The target is a chromosomal replication initiator DnaA C-terminal domain-containing protein from Flavilitoribacter nigricans.

Target sequence: MKSKSISKWIFSAGGFKPCAAGTFQKNRSMKDKQVIEELRGIEKQIADLRFRLSDNKQRYLGRLAEIICEVFNITEEQLTGPERNPEYTDARFAFSFFARKHFTWKEIGEALGDRDHSTAKYQHTRYLELHGTDLVFTQKADQVQAKITEYEYE

Starting nanobody, numbered sequentially along the chain: QVQLQESGGGLVQAGGSLRLSCAASGRTLSINIMAWFRQTPGKEREFVAAIERLLGDTLYADSVKGRLTISRGNAKNTVSLQMNVLKPDDTAVYYCAAKKSARSEDYDYWGQGTQVTVSS

Predicted structure:
Amino acid sequence: MKSKSISKWIFSAGGFKPCAAGTFQKNRSMKDKQVIEELRGIEKQIADLRFRLSDNKQRYLGRLAEIICEVFNITEEQLTGPERNPEYTDARFAFSFFARKHFTWKEIGEALGDRDHSTAKYQHTRYLELHGTDLVFTQKADQVQAKITEYEYE
Amino acid sequence: QVQLQESGGGLVQAGGSLRLSCAASGRTLSINIMAWFRQTPGKEREFVAAIERLLGDTLYADSVKGRLTISRGNAKNTVSLQMNVLKPDDTAVYYCAAKKSARSEDYDYWGQGTQVTVSS
Repeated sequence: MKSKSISKWIFSAGGFKPCAAGTFQKNRSMKDKQVIEELRGIEKQIADLRFRLSDNKQRYLGRLAEIICEVFNITEEQLTGPERNPEYTDARFAFSFFARKHFTWKEIGEALGDRDHSTAKYQHTRYLELHGTDLVFTQKADQVQAKITEYEYE
Repeated sequence: QVQLQESGGGLVQAGGSLRLSCAASGRTLSINIMAWFRQTPGKEREFVAAIERLLGDTLYADSVKGRLTISRGNAKNTVSLQMNVLKPDDTAVYYCAAKKSARSEDYDYWGQGTQVTVSS
């Protein structure tokens, strides 16, 4: 199976070219050279997989932020900013809950304006306390869930 | 919807060091890759270095390996380019760039550029 190397796309303002496949050679010096080239090929494949994994997670994070801001009628600056208005804090609770599916507490805190991991965990707990208890919060949370579900099946 | 602002350029003697910074603002949660490019007059823009947001993986052009280091900055949504053992050949306008997807062929956002001049 042939797939386009994702590293080509990272370099694309004048472009990194993919490495050419090496031909195996039989002498001892060429055997070492071929092992080195094989190792470089494996390293590139690992890097491509890591970029692919990260890309999928980052696209989810960007879409989630978009949905949260839409449903809670706030800006991304308000979502990630320091103000503690109920609209903003409620949005951060939802963000932490839905981001937890794919992200660590540290990653969530960092995304929310370099907040600490314990803040992200607290916000997730607040989501659980409010969902099903506070009517307005639950309605917004359910709207977020619906839009996330739609995104995931696209 | 993303703005990139470079800083830290200037004049430096050969063998010296300089640290460039790029700050992203706006809808930064959608950015996956941030990168540095450079361009000298009459030549095409040249890739220098890139850093991936989530895992922190880096990539470098062969021409700069060991001398230039891309890293996350201390400030929110900032990347830095530490430039050591500078040569006159490193003289260029350095551009910060960002893209939403590692799978996109082109960078989506570009800064205005910052001039780096290395004198002999």

All structures and binding effects described here come from computation, not from experiment.

The first mutant, R103D, is predicted to weaken binding greatly. In the starting design, R103 of CDR3 forms a salt bridge with the target's D55 while lying near the like-charged target R59. The mutant cannot be placed reliably on the target, plausibly because aspartate turns the attraction to D55 into repulsion.

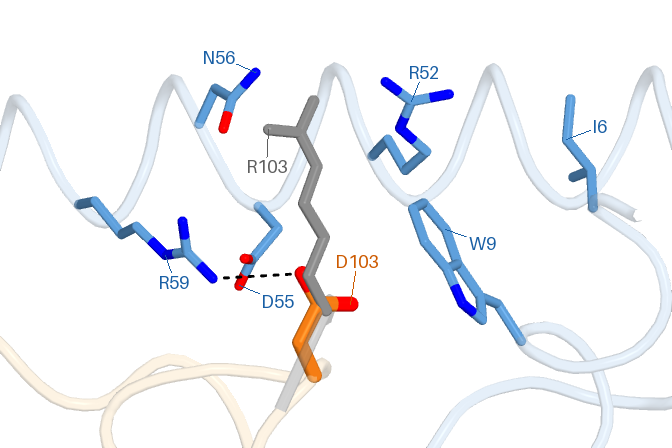
R103D near target D55 and R59, with the old side chain gray, the new one orange and target residues blue. Throughout, dashed lines are the polar contacts of just the one model drawn; the text counts only contacts that most of the models share.

R53T, in CDR2, also scores far below the starting design. The arginine rests against the target's Q58, and with threonine the binding mode becomes uncertain. A short, branched side chain may lack the reach for that contact, or may alter the loop's shape.

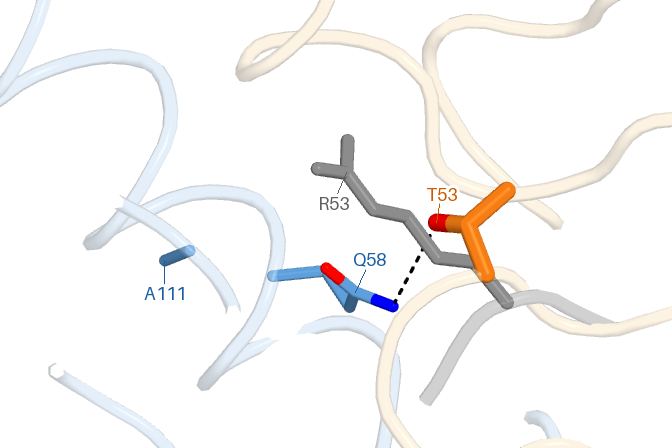
R53T with target Q58 and A111.

R53N/L59H/E105G ranks much lower. In CDR2, R53 meets target Q58 and L59 lies against target I10, while E105 in CDR3 has no lasting partner. No dependable complex emerges. Losing R53 again is a reasonable suspicion, but the three changes cannot be separated.

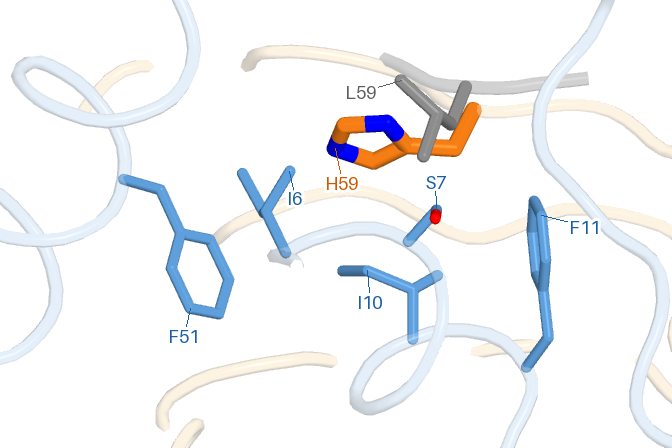
L59H with target I6, I10, F11 and F51.

A102S is predicted to be deleterious. This CDR3 alanine sits against the target's D55 and hydrogen-bonds to it through the backbone. Serine could in principle keep that bond, yet the mutant has no trustworthy placement. Its added hydroxyl may be awkward to accommodate at such close quarters.

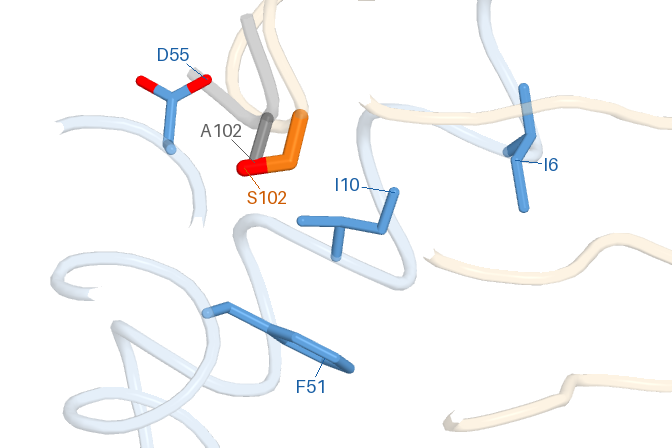
A102S with target I10, F51 and D55.

G26A/L55E/S104Y scores far below the starting design. G26 in CDR1 only grazes target E76 and E77, L55 in CDR2 leans on target R50 and S54, and S104 in CDR3 makes no consistent contact. The mutant's position is unresolved. Replacing the contacting leucine with an acid could be costly, but so could stiffening CDR1 or adding bulk to CDR3.

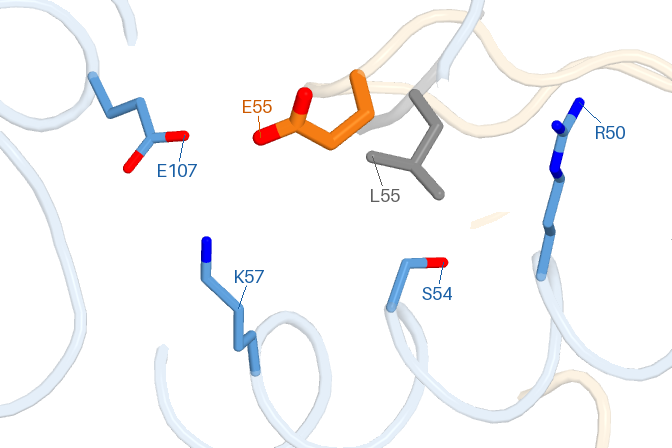
L55E with target R50, S54, K57 and E107.

N32G is predicted to strengthen binding and becomes the working design. The CDR1 asparagine hydrogen-bonds to target D55 and presses against target Q58, whereas glycine merely brushes Q58. Binder S101 gains contact with target R59, but binder R27, I33 and L54 lose their contacts with target E66, F51 and S54, respectively. This exchange does not explain the gain; perhaps glycine lets the loop settle more comfortably.

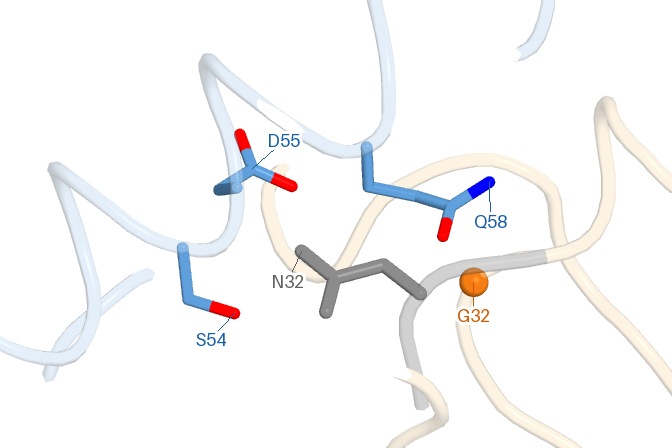
N32G with target S54, D55 and Q58.

On this background, A50F ranks much lower. A50, at the start of CDR2, touches the target's W9 in the working design, and the phenylalanine mutant finds no convincing arrangement. The ring is probably too large for the space a methyl group occupies.

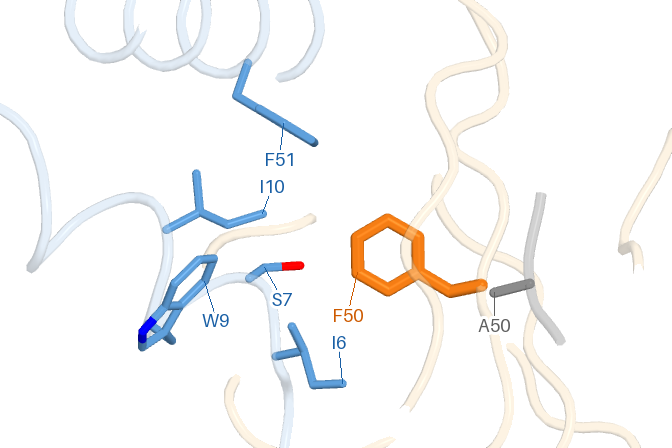
A50F with target W9, I10 and F51.

G26R/R53S/L59N is predicted to be strongly deleterious. Beforehand, G26 skims target E76 and E77, R53 skims target Q58 and L61, and L59 rests on target W9. The mutant yields no reliable complex. Asparagine gives up a hydrophobic contact and R53 is replaced once more, but no single change can be blamed.

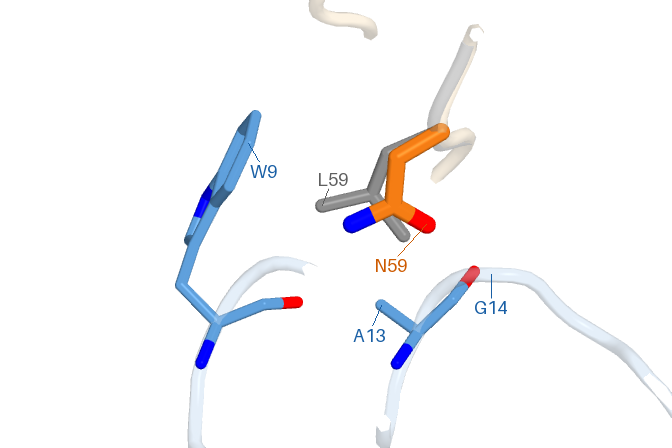
L59N with target W9, A13 and G14, the mutant overlaid on the earlier design's pose.

L55R scores far above the working design and takes its place. The CDR2 leucine lies against target R50 and S54; arginine lies against target L53 and S54. The binder shifts, and its D57 loses a salt bridge to target R50. Arginine's long stem and polar tip may suit this mixed surface, though the contacts alone do not account for so large a gain.

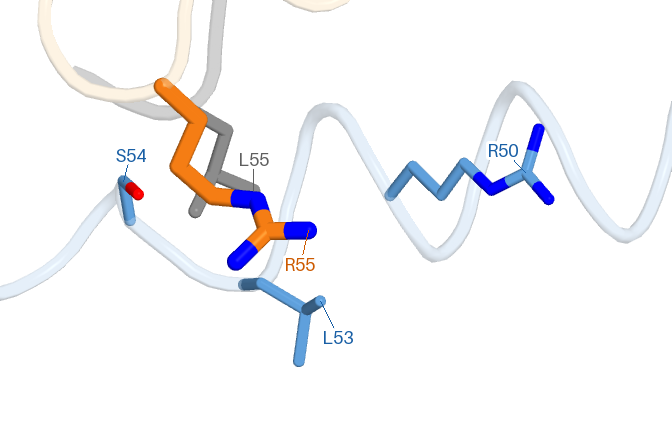
L55R with target R50, L53 and S54, the old binder overlaid on the new pose.

G32T/R53D/L54R is predicted to weaken binding sharply. In the working design, G32 lightly touches target Q58, R53 now hydrogen-bonds to it, and L54 in CDR2 nestles among target S54, K57, Q58 and F103. The mutant cannot be positioned with confidence. Reversing the charge at 53, bringing arginine near target K57 and giving up the glycine could each contribute.

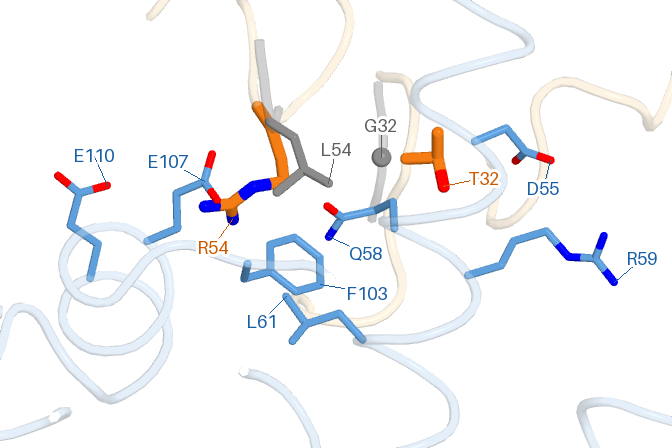
L54R and G32T with target D55, Q58, F103 and E107.

A50F, now made on the N32G/L55R background, ranks lower. Here the alanine contacts the target's F51, while phenylalanine keeps no stable contact with the target. An aromatic neighbor does not guarantee stacking, and again the site seems to suit a small residue.

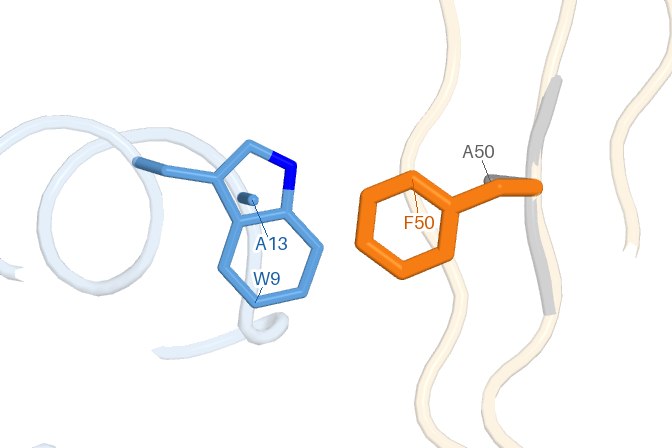
A50F with target W9 and A13, the old binder overlaid on the new pose.

G32N/R55G/D57N scores below the working design. N32 regains its contacts with target D55 and Q58, and N57 in CDR2 keeps the aspartate's contacts with target R50 and F51. G55 gives up target L53 and S54 and only skims target E107. As the binder shifts, its L29, L54 and A102 pick up contacts, but L29 loses a backbone hydrogen bond to target Q58, and L54 leaves target K57 and Q58. Undoing both earlier gains is the likely cost.

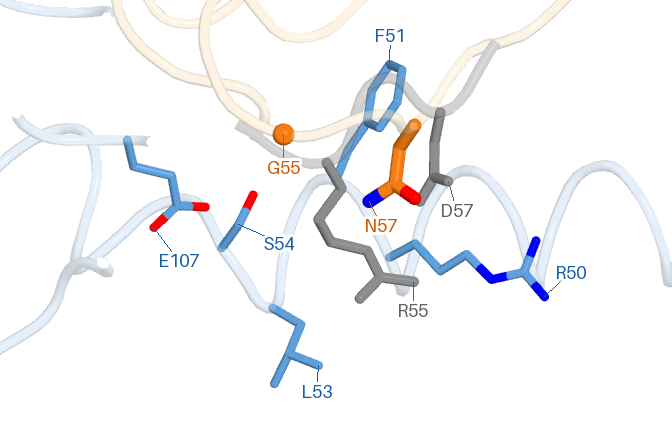
D57N and R55G with target R50, F51, L53, S54 and E107.

S30D is predicted to weaken binding. The CDR1 serine has only glancing contact with target Q58 and G62, and aspartate adds an equally faint one with target R63. No salt bridge forms, so the new charge may shed some water without compensation.

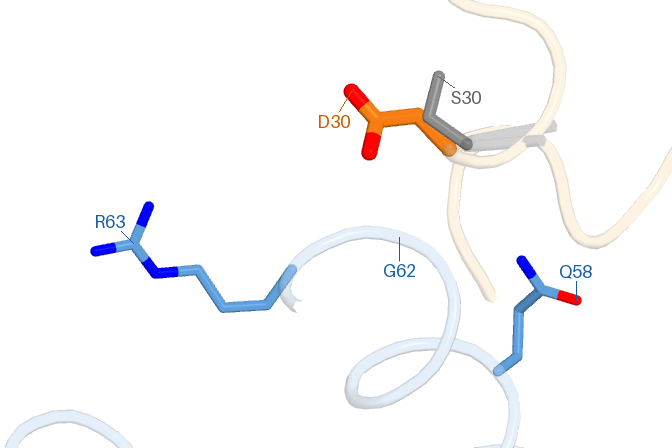
S30D with target Q58, G62 and R63.

L29F ranks far lower. This CDR1 leucine fits against target A65, E76 and A111, and its backbone hydrogen-bonds to target Q58 and E76. Phenylalanine additionally reaches target L61, L79, T80 and F95, but the binder moves and the bond to E76 is lost. The ring appears to overfill the pocket, touching more of the target at the expense of the loop's fit.

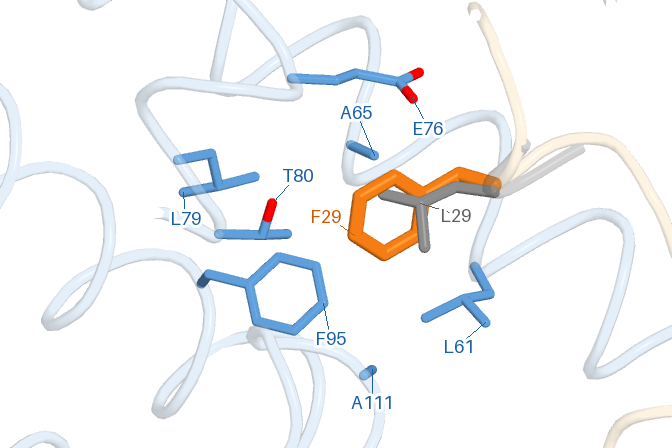
L29F with target L61, A65, E76, F95 and A111, the old binder overlaid on the new pose.

I31L/G32S/R55G is predicted to be highly deleterious. Position 31 in CDR1 stays marginal to target Q58, S32 lies more firmly against Q58 than glycine does, and G55 has no regular partner. The shifted binder gains contacts, including a salt bridge from its framework D62 to target K44. However, L29 again loses its bond to target Q58, and L54 again leaves target K57 and Q58. Both mutants that replace G32 and R55 together share these losses, suggesting that one or both residues help seat the loops.

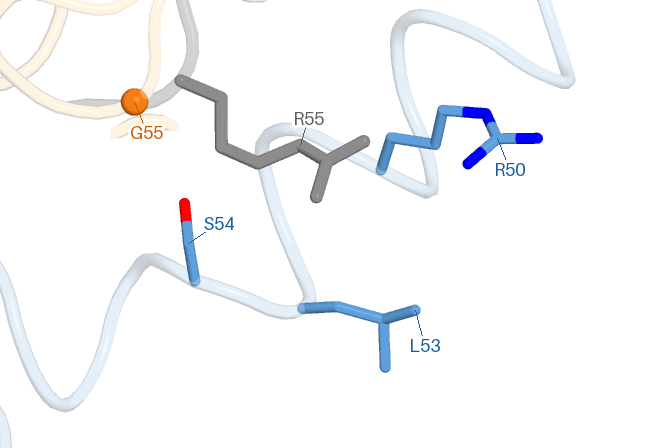
R55G with target R50, L53 and S54.

R103E scores below the working design. Arginine pairs with target D55 and sits near target R59; glutamate does the reverse, pairing with R59 beside the like-charged D55. The binder shifts, bringing its I33 and E52 against target W9. As with R103D, an acid near D55 seems unfavorable, even with a new salt bridge.

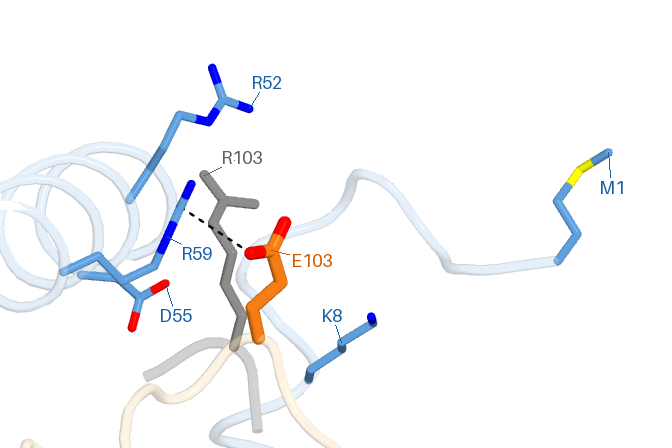
R103E with target R52, D55 and R59.

R27P is predicted to be neutral, and the working design stays as it is. Arginine and proline both lie against the target's E76, so this CDR1 contact apparently needs neither a positive charge nor a long side chain.

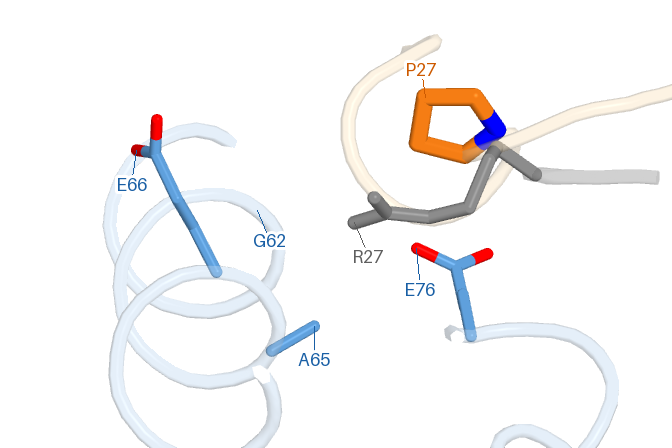
R27P with target A65, E66 and E76.

D57Y/S101I/R103L ranks higher and becomes the working design. Y57 contacts target R50 and F51, as the aspartate does, but offers them an aromatic face. In CDR3, I101 trades serine's hydrogen bond to target D55 for close contact with target D55, Q58 and R59. L103 gives up the salt bridge, escapes the like charge of R59 and bonds to D55 through its backbone. Binder E52 now also rests against target S54, while R55 switches from resting against S54 to hydrogen-bonding with it. Better nonpolar packing may explain the gain, but no change can be credited individually.

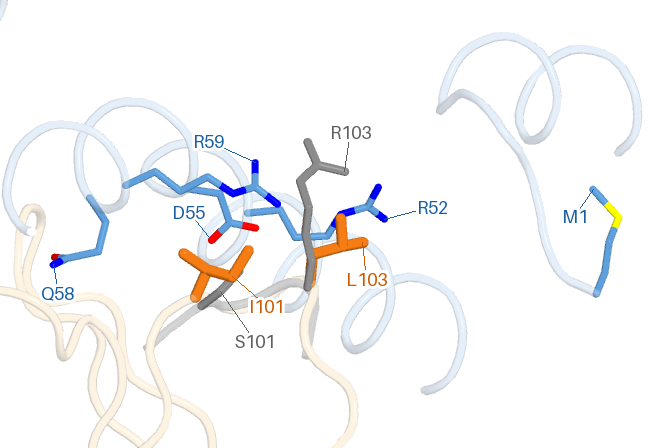
R103L and S101I with target R52, D55, Q58 and R59.

The best design overall is N32G/L55R/D57Y/S101I/R103L, which scores far above the start and has a confidently predicted interface.

Final sequence: QVQLQESGGGLVQAGGSLRLSCAASGRTLSIGIMAWFRQTPGKEREFVAAIERLRGYTLYADSVKGRLTISRGNAKNTVSLQMNVLKPDDTAVYYCAAKKIALSEDYDYWGQGTQVTVSS

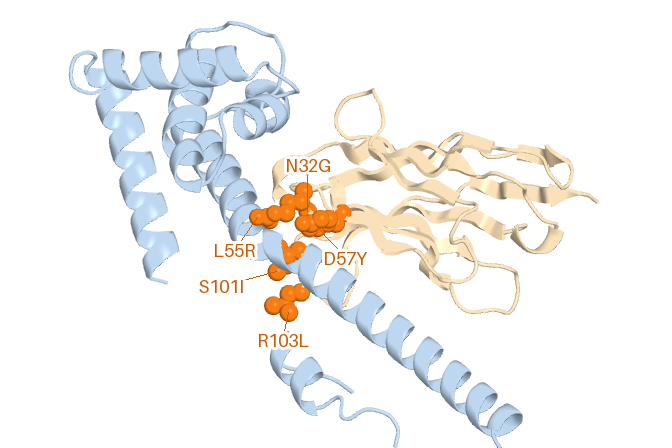
The final complex, with the target pale blue, the binder pale orange and side chains that differ from the start as orange spheres.

The predictions favor a binder that follows the target's helical surface from A47 to A65 and reaches its E76. In CDR1, leucine suits position 29, fitting among target L61, A65, E76 and A111 while the backbone at 28 and 29 hydrogen-bonds to E76. Glycine is preferred at 32, and 27 tolerates proline.

In CDR2, arginine at 55, against target L53 and S54, brings the largest predicted gain. Beside it, L54 lies among target S54, K57, Q58 and F103. R53 is worth keeping, since every mutant replacing it ranks far lower, although only R53T tests it alone. Target F51 is surrounded by binder I33, A50, E52, Y57, L59 and A102, a mostly nonpolar group in which alanine is favored at 50 and 102. From the framework, D62 pairs with target K44 and K76 hydrogen-bonds to target T80, though neither is tested.

In CDR3, the best design meets target D55 with backbone hydrogen bonds from 102 and 103, so a salt bridge there appears dispensable. Hydrophobic side chains at 101 and 103 are favored as a set with tyrosine at 57. The predictions argue against acids at 30 and 103, phenylalanine at 29 and 50, serine at 102, and giving up G32 and R55 together.